The starting design was a 64-residue minibinder that laid its first and third helices against alpha-ribazole phosphatase from Bacteroidales. Every structure and every effect on binding described here came from computer prediction, not from experiment.

Target sequence: MKITFVRHTTPMVHPGICYGQTDLTLADSFHTEAEQVGSKLQDLSFDAVYSSPLKRCLALAHFCGFNNPIVDNRLMELNFGVWEMCAWDTITDPQLELWFQDWVNEKPTGGESYVELFRRVSYFLNELISKKYHHVCIFTHAGVMRAARVFFTKQPMSSEFDVKLNYGDTLSFDL

Starting binder: QVDPELFTKMMKELLKFVREGGDEESLEERLVEIFEENGITDEEEAREMYRKMMQVFRFLKDLG

The two are predicted to dock like this:
Amino acid sequence: MKITFVRHTTPMVHPGICYGQTDLTLADSFHTEAEQVGSKLQDLSFDAVYSSPLKRCLALAHFCGFNNPIVDNRLMELNFGVWEMCAWDTITDPQLELWFQDWVNEKPTGGESYVELFRRVSYFLNELISKKYHHVCIFTHAGVMRAARVFFTKQPMSSEFDVKLNYGDTLSFDL
Amino acid sequence: QVDPELFTKMMKELLKFVREGGDEESLEERLVEIFEENGITDEEEAREMYRKMMQVFRFLKDLG
């Protein structure tokens, strides 16, 4: 079984704005970025396609020719709670510094920790593996892709935040 | 021994750099200046704080 993750393209948001599950619109670069993603996928055959429900993932899946992906809420980015759509430098919540010290275990106020995100992604991946697909494509977010690397490599979650992920990146695992 | 006021000052500079679209090299230079201005008493703790600040910066730049 092979699983290919695709990170969405650049969203329309100013630098330094906190977002996660906020359903942002597409940036002007969408078509250029989506063409590059499509070229990475064009010679691959998938017997299932999944997507985060967020527009930036669904639009990319549709652009790549996957008109009816299976939508799953467990594939959404980290929930940043009350910090979402605030500029990072304007957040006065005392929890912000605690979260920066240990975002694996601490959570944004009203949001979720990366351990909680890892738990929901792990449930999704265990369920997916039981379906015994040959090759699955998953349109999702950086946090979910980091959780997937932890799930398959058994490395500590803290080490995954040193790994760079770019918009439109693909990541594959052979089972 | 990490000074809580130093940590807060460094985080404020980091978040400002993220807001302005600043690059990693400029942030590294500013963090070194903050360390020098505040007199570092423990080289190991200063190195760990620097590493943490760069990790947070890279994470926020890659956030999606």
């Amino acid at each position: 079984m092979k699983i290919t993750f695709v990170r969405h393209t650049t969203p329309m948001v100013h630098p330094g704005i906190c977002y996660g599950q906020t359903d942002l619109t597409l940036a002007d670069s969408f078509h250029t970025e989506a063409e590059q993603v499509g070229s990475k996928l064009q010679d691959l055959s998938f017997d299932a396609v999944y997507s985060s429900p967020l527009k930036r993932c669904l639009a990319l899946a549709h652009f790549c020719g996957f008109n009816n992906p299976i939508v799953d809420n467990r594939l959404m980015e980290l929930n940043f709670g009350v910090w979402e759509m605030c500029a990072w430098d304007t957040i006065t919540d005392p929890q912000l510094e605690l979260w920066f010290q240990d975002w694996v275990n601490e959570k944004p106020t009203g949001g979720e920790s990366y351990v909680e995100l890892f738990r929901r992604v792990s449930y999704f991946l265990n369920e997916l593996i039981s379906k015994k697909y040959h090759h699955v494509c998953i349109f999702t977010h950086a946090g979910v892709m980091r959780a997937a690397r932890v799930f398959f490599t058994k490395q500590p979650m803290s080490s995954e935040f040193d790994v760079k992920l770019n918009y439109g990146d693909t990541l594959s695992f052979d089972l | 021994q990490v000074d809580p006021e130093l940590f807060t000052k460094m985080m404020k500079e980091l978040l400002k750099f993220v807001r302005e679209g600043g690059d990693e090299e400029s942030l590294e230079e500013r963090l070194v200046e903050i360390f020098e201005e505040n007199g570092i008493t423990d080289e190991e703790e200063a190195r760990e704080m620097y590493r943490k600040m760069m990790q947070v910066f890279r994470f926020l730049k890659d956030l999606g």

The binder's first helix ran along target W88, D89, E97 and F100. Its third helix met an aromatic patch that included target W99, W103, Y114 and F161, and its tail reached target R7, H8 and H141.

We began with M11Y, in the first helix, where methionine rested on target F100. Predicted affinity was about unchanged. Tyrosine kept that contact and added target E97, but binder K52 lost its contacts, perhaps offsetting any gain. The starting design remained the current lead.

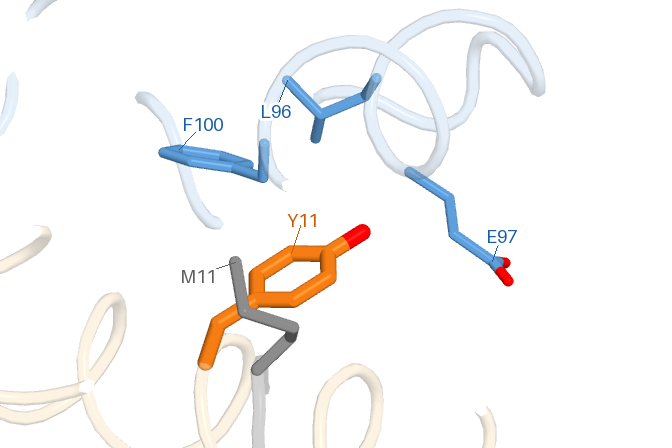
M11Y beside target L96, E97 and F100, with the old side chain gray, the new one orange and the target's residues blue. Dashes in these pictures mark polar contacts in a single prediction; the description keeps to bonds found in a majority of the models.

Q55S + D62G changed the third helix. Q55 had leaned on target W103 and hydrogen-bonded to target D162, while the backbone of D62 bonded to target R7. This mutant scored above the start and became the current lead. Both new residues only grazed the target, but binder G64 gained backbone hydrogen bonds to target R7, E77 and A142. A flexible glycine may have let the tail settle, although neither swap was tested alone.

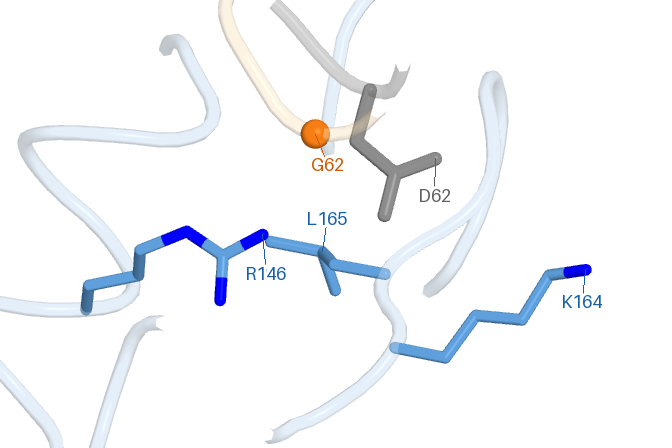
D62G near target R146, K164 and L165.

Next came L15I + F59Q. L15, in the first helix, touched target W88, D89 and F100, and F59, in the third, sat among target W99, W103, Y114 and F161. Predicted affinity was far lower. The binder shifted, and I15 lost target F100. Q59 kept its neighbors and hydrogen-bonded to target Y114, but a polar amide probably suited that aromatic pocket poorly. Either swap could have contributed.

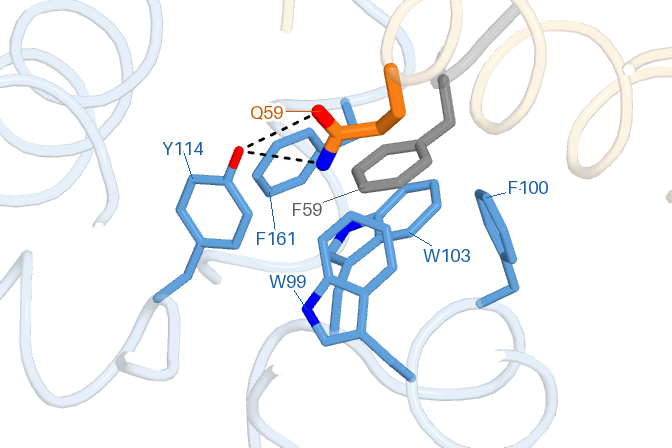
F59Q among target W99, F100, W103, Y114 and F161.

F59L + G62E replaced the same phenylalanine, along with a glycine that brushed target R7, A142 and R146. The predicted effect was neutral, so neither swap was kept. In a shifted pose, L59 retained most of the aromatic pocket and E62 formed a salt bridge with target R146. Binder L60 and L63 lost contacts, however, so gains and losses may have balanced.

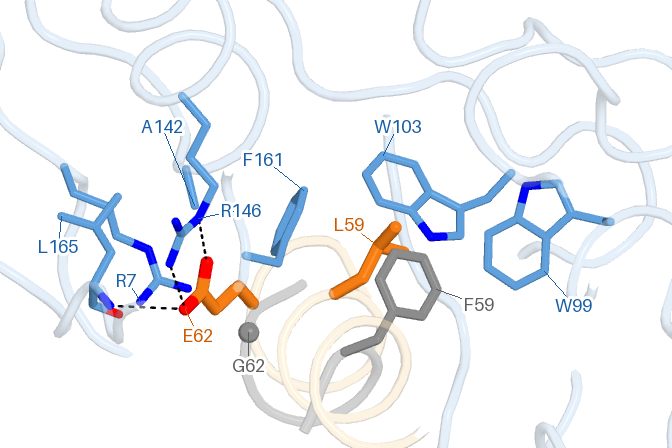
F59L + G62E with target R7, W99, W103, R146 and F161.

In L15P + K52D, the leucine on target W88, D89 and F100 was exchanged together with a third-helix lysine that skimmed target Q101. By the model, this mutant was much less likely to bind. It could not be placed reliably, so there were no new contacts to read. Proline lacks the backbone NH that a helix needs, making it a plausible cause, but the charge reversal could also have mattered.

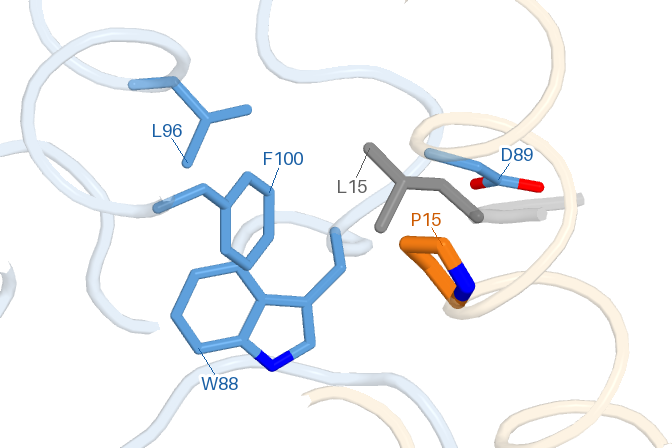
L15P near target W88, D89, L96 and F100.

K16N + G64A paired a first-helix lysine, lightly touching target D89, with the terminal glycine, whose backbone bonded to target R7, E77 and A142. It scored far below the current lead. N16 found no stable partner, and A64 made only glancing contacts in place of those hydrogen bonds. The tail's site may have had no room for a methyl group, though this pair could not establish that.

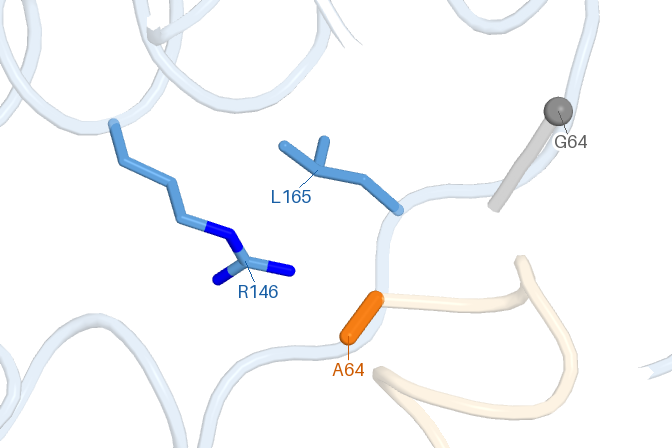
G64A near target R146 and L165, with the old binder laid onto the new pose.

R58K altered a third-helix arginine that had no lasting contact with the target. Predicted affinity was much higher, and the mutant took over as the current lead. Lysine formed a salt bridge with target D162. The first helix also resettled, bringing binder P4 and E5 onto target E97 and binder F7 onto target F100. Since both side chains are positive, the benefit probably came from geometry, with the shorter lysine better placed to meet the aspartate.

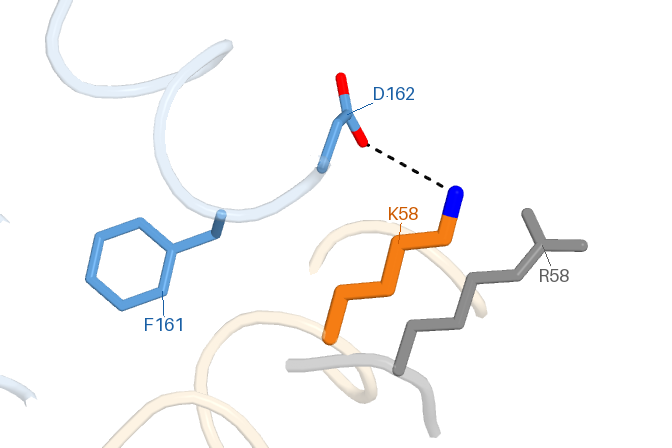
R58K beside target F161 and D162.

We then came to V18I + L63P. V18, in the first helix, just reached target P15 and G16. L63, in the tail, lay against target E77, F80 and F161, with a backbone bond to target R7. The mutant scored level with the current lead and was set aside. I18 stayed peripheral, while P63 kept target E77 and F80 but lost the rest. Proline was presumably easier to accommodate here, beyond the helix.

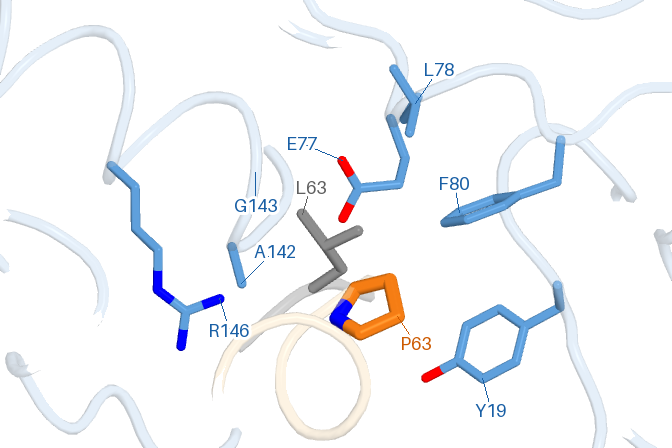
L63P among target Y19, E77, L78, F80 and R146.

R47E reversed the charge of a third-helix residue with no consistent target contact. The swap was expected neither to help nor to hurt, and it was not kept. Glutamate found no partner either, as suited a position away from the interface.

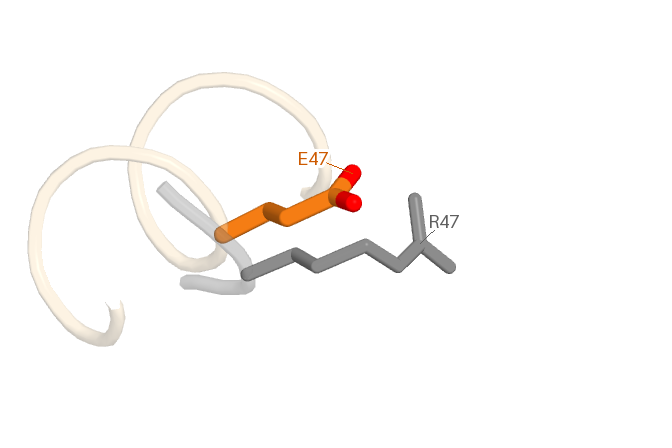
R47E, with no target residue close enough to be drawn.

With R19W, the residue in question was a first-helix arginine that touched target A87 and formed a salt bridge with target D89. The predicted effect was negative. Tryptophan lay against target H14, G16 and I17 instead, and binder P4 and E5 left target E97. The new packing apparently did not make up for the lost charge pair.

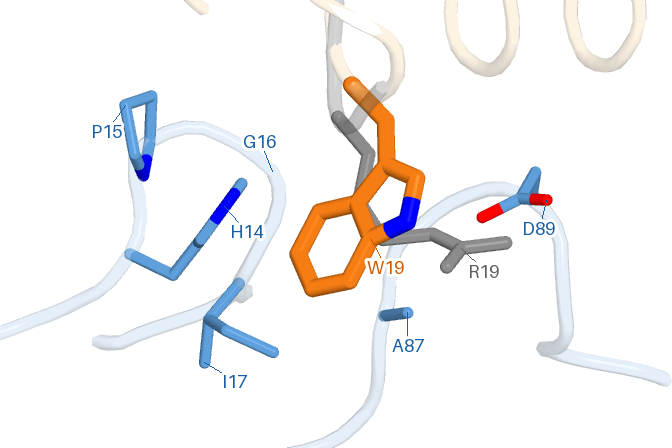
R19W near target H14, G16, I17, A87 and D89.

K16E reversed the charge of a lysine that now rested against target D89. Predicted affinity hardly moved, and the current lead stood. Glutamate kept the contact despite placing like charges together, which suggested that position 16 contributed little electrostatic attraction.

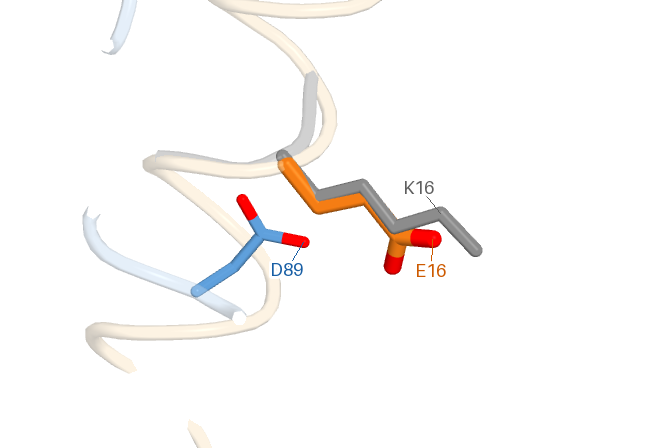
K16E beside target D89.

L15I then appeared alone, at a leucine whose partner in the current lead was target W88. The swap was expected to hurt. Isoleucine still touched that tryptophan, but binder P4 and E5 came off target E97. Branching close to the backbone may have changed how the first helix sat.

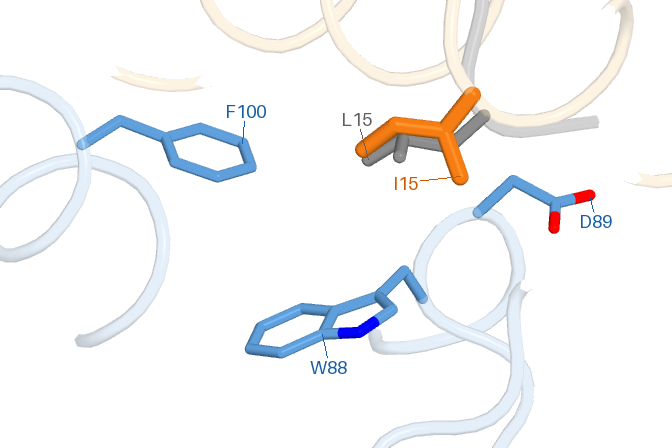
L15I near target W88, D89 and F100.

R19D returned to the arginine that touched target A87 and paired with target D89. This mutant scored below the current lead. Aspartate touched target G16 and put a negative charge near D89. Tryptophan and aspartate had both removed the salt bridge, pointing to a preference for positive charge here.

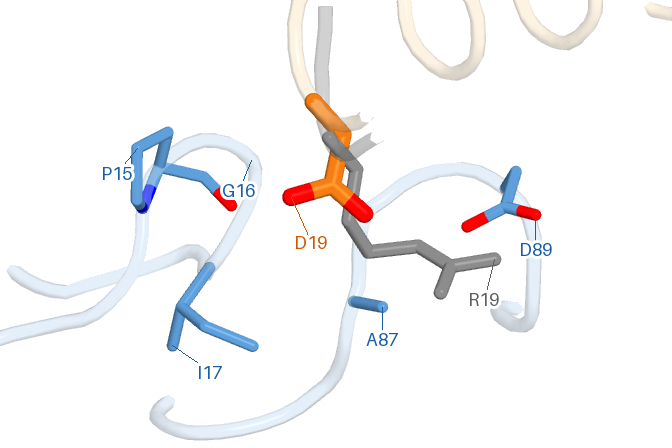
R19D near target P15, G16, A87 and D89.

In K12N, the original first-helix lysine lay along target D89 and hydrogen-bonded to the backbone of target I91. The predicted effect was strongly negative. Asparagine held no stable contact, and binder P4, E5 and F7 lost their partners. It was probably too short to reach the target loop, and it offered no positive charge to that acidic neighborhood.

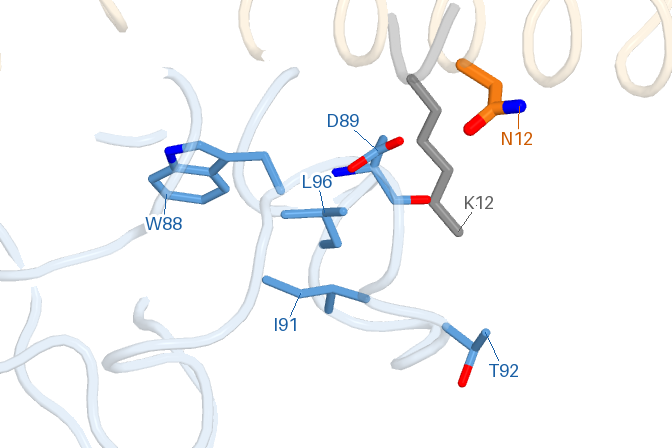
K12N near target W88, D89, I91 and T92.

P4Y replaced the proline near the start of the first helix, which sat against target E97. Predicted affinity fell a long way. Tyrosine made no lasting contact, binder E5 lost its bond to E97, and binder F7 and T8 left target F100. The compact, rigid proline may have helped seat this end of the helix.

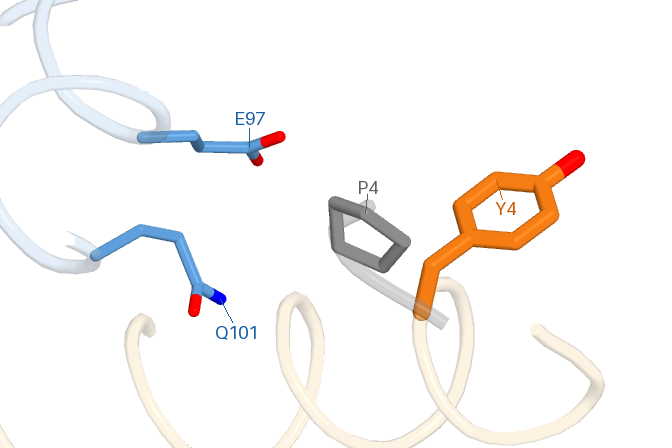
P4Y near target E97 and Q101.

L60F enlarged a third-helix leucine lying against target W88 and W99. The model made this mutant less likely to bind. Phenylalanine kept both tryptophans and added target F100, but binder L63 lost target E77. The extra bulk may have nudged the tail out of place.

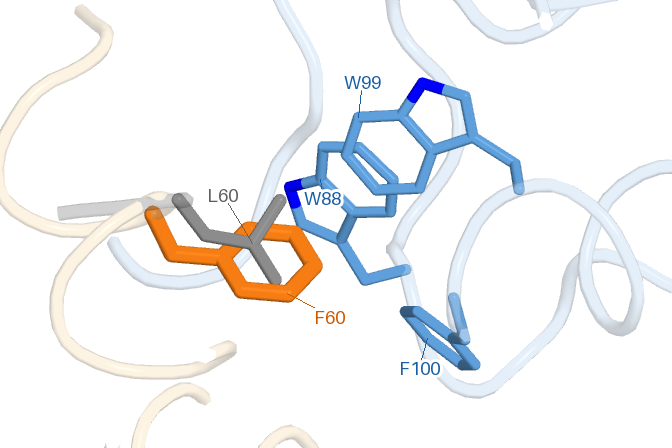
L60F among target W88, W99 and F100.

E5Q + K16I removed charges from the first helix, where the backbone of E5 bonded to target E97 and K16 touched target D89. There was no clear change in predicted affinity, and the pair was dropped. Both contacts survived, consistent with neither one depending on charge.

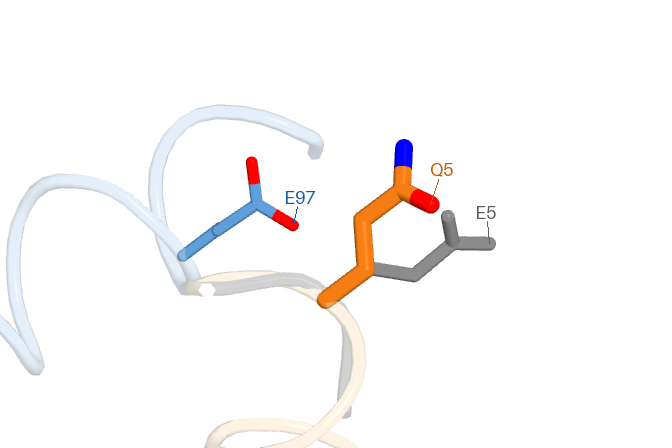
E5Q beside target E97.

L60I + L63V introduced beta-branched side chains. L60 had touched target W88 and W99, and L63 had touched target E77, F80 and F161 while bonding through its backbone to target R7. The predicted effect was positive, making this mutant the current lead. I60 kept both tryptophans, V63 kept both phenylalanines, and binder F59 gained target L78 and F80. The pair may have let F59 sit deeper, but the credit could not be divided.

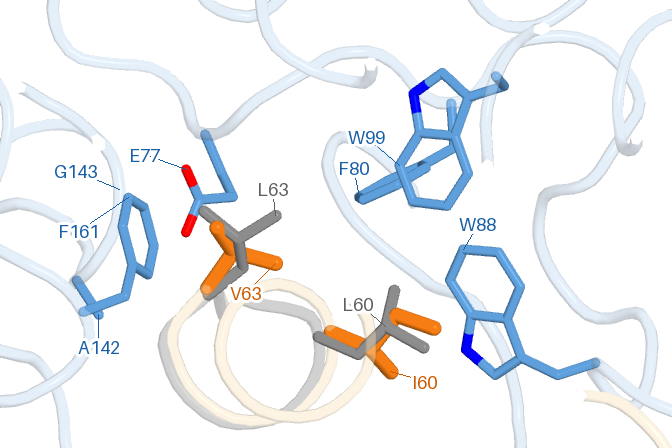
L60I + L63V with target E77, F80, W88, W99 and F161.

E5Y replaced the glutamate whose backbone bonded to target E97 and whose charge lay close to that same acid. It scored about the same as the current lead and was not adopted. Tyrosine only brushed E97, so relief from repulsion may have been offset by the lost hydrogen bond.

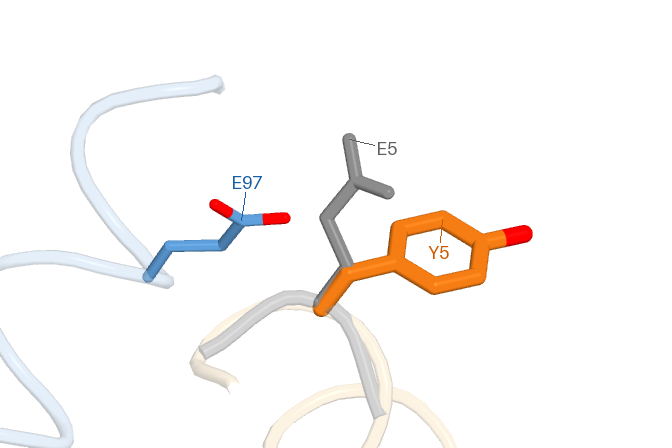
E5Y beside target E97.

The best design overall therefore carried Q55S + R58K + L60I + D62G + L63V. Its predicted affinity was far higher than that of the start, and its interface was modelled with confidence.

Final binder: QVDPELFTKMMKELLKFVREGGDEESLEERLVEIFEENGITDEEEAREMYRKMMSVFKFIKGVG

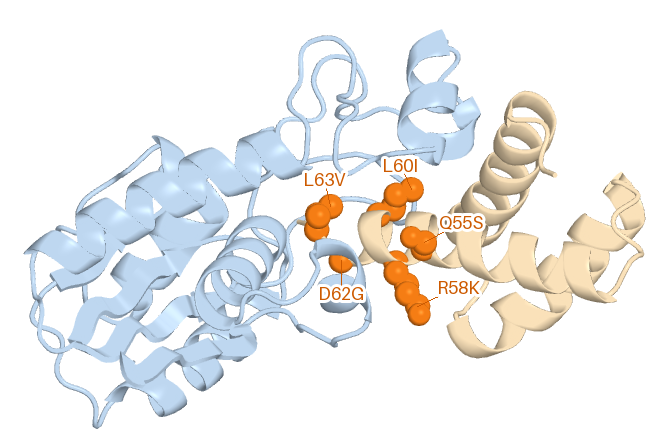
The final complex, with the target pale blue, the binder pale orange and the side chains that differ from the start as orange spheres.

For this target, the predictions favored a hydrophobic center flanked by well-placed positive charges. At the center, binder F59 filled the aromatic pocket, L15 and I60 covered target W88, and V63 met target F80 and F161, with F7, M11 and V56 against target F100. Around it, the predictions favored lysine at binder position 58 for target D162, and lysine at 12 and arginine at 19 near target D89. They also favored proline at 4 and a tail with glycines at 62 and 64, although the evidence for those glycines came from paired swaps.

Binder positions 5, 11, 16 and 47 tolerated the changes tried. The predictions argued against losing the long, positive side chains at 12 and 19, putting an aromatic ring at 4 or 60, or using isoleucine at 15. Less certainly, they also warned against proline at 15, a polar residue at 59 and any side chain at 64.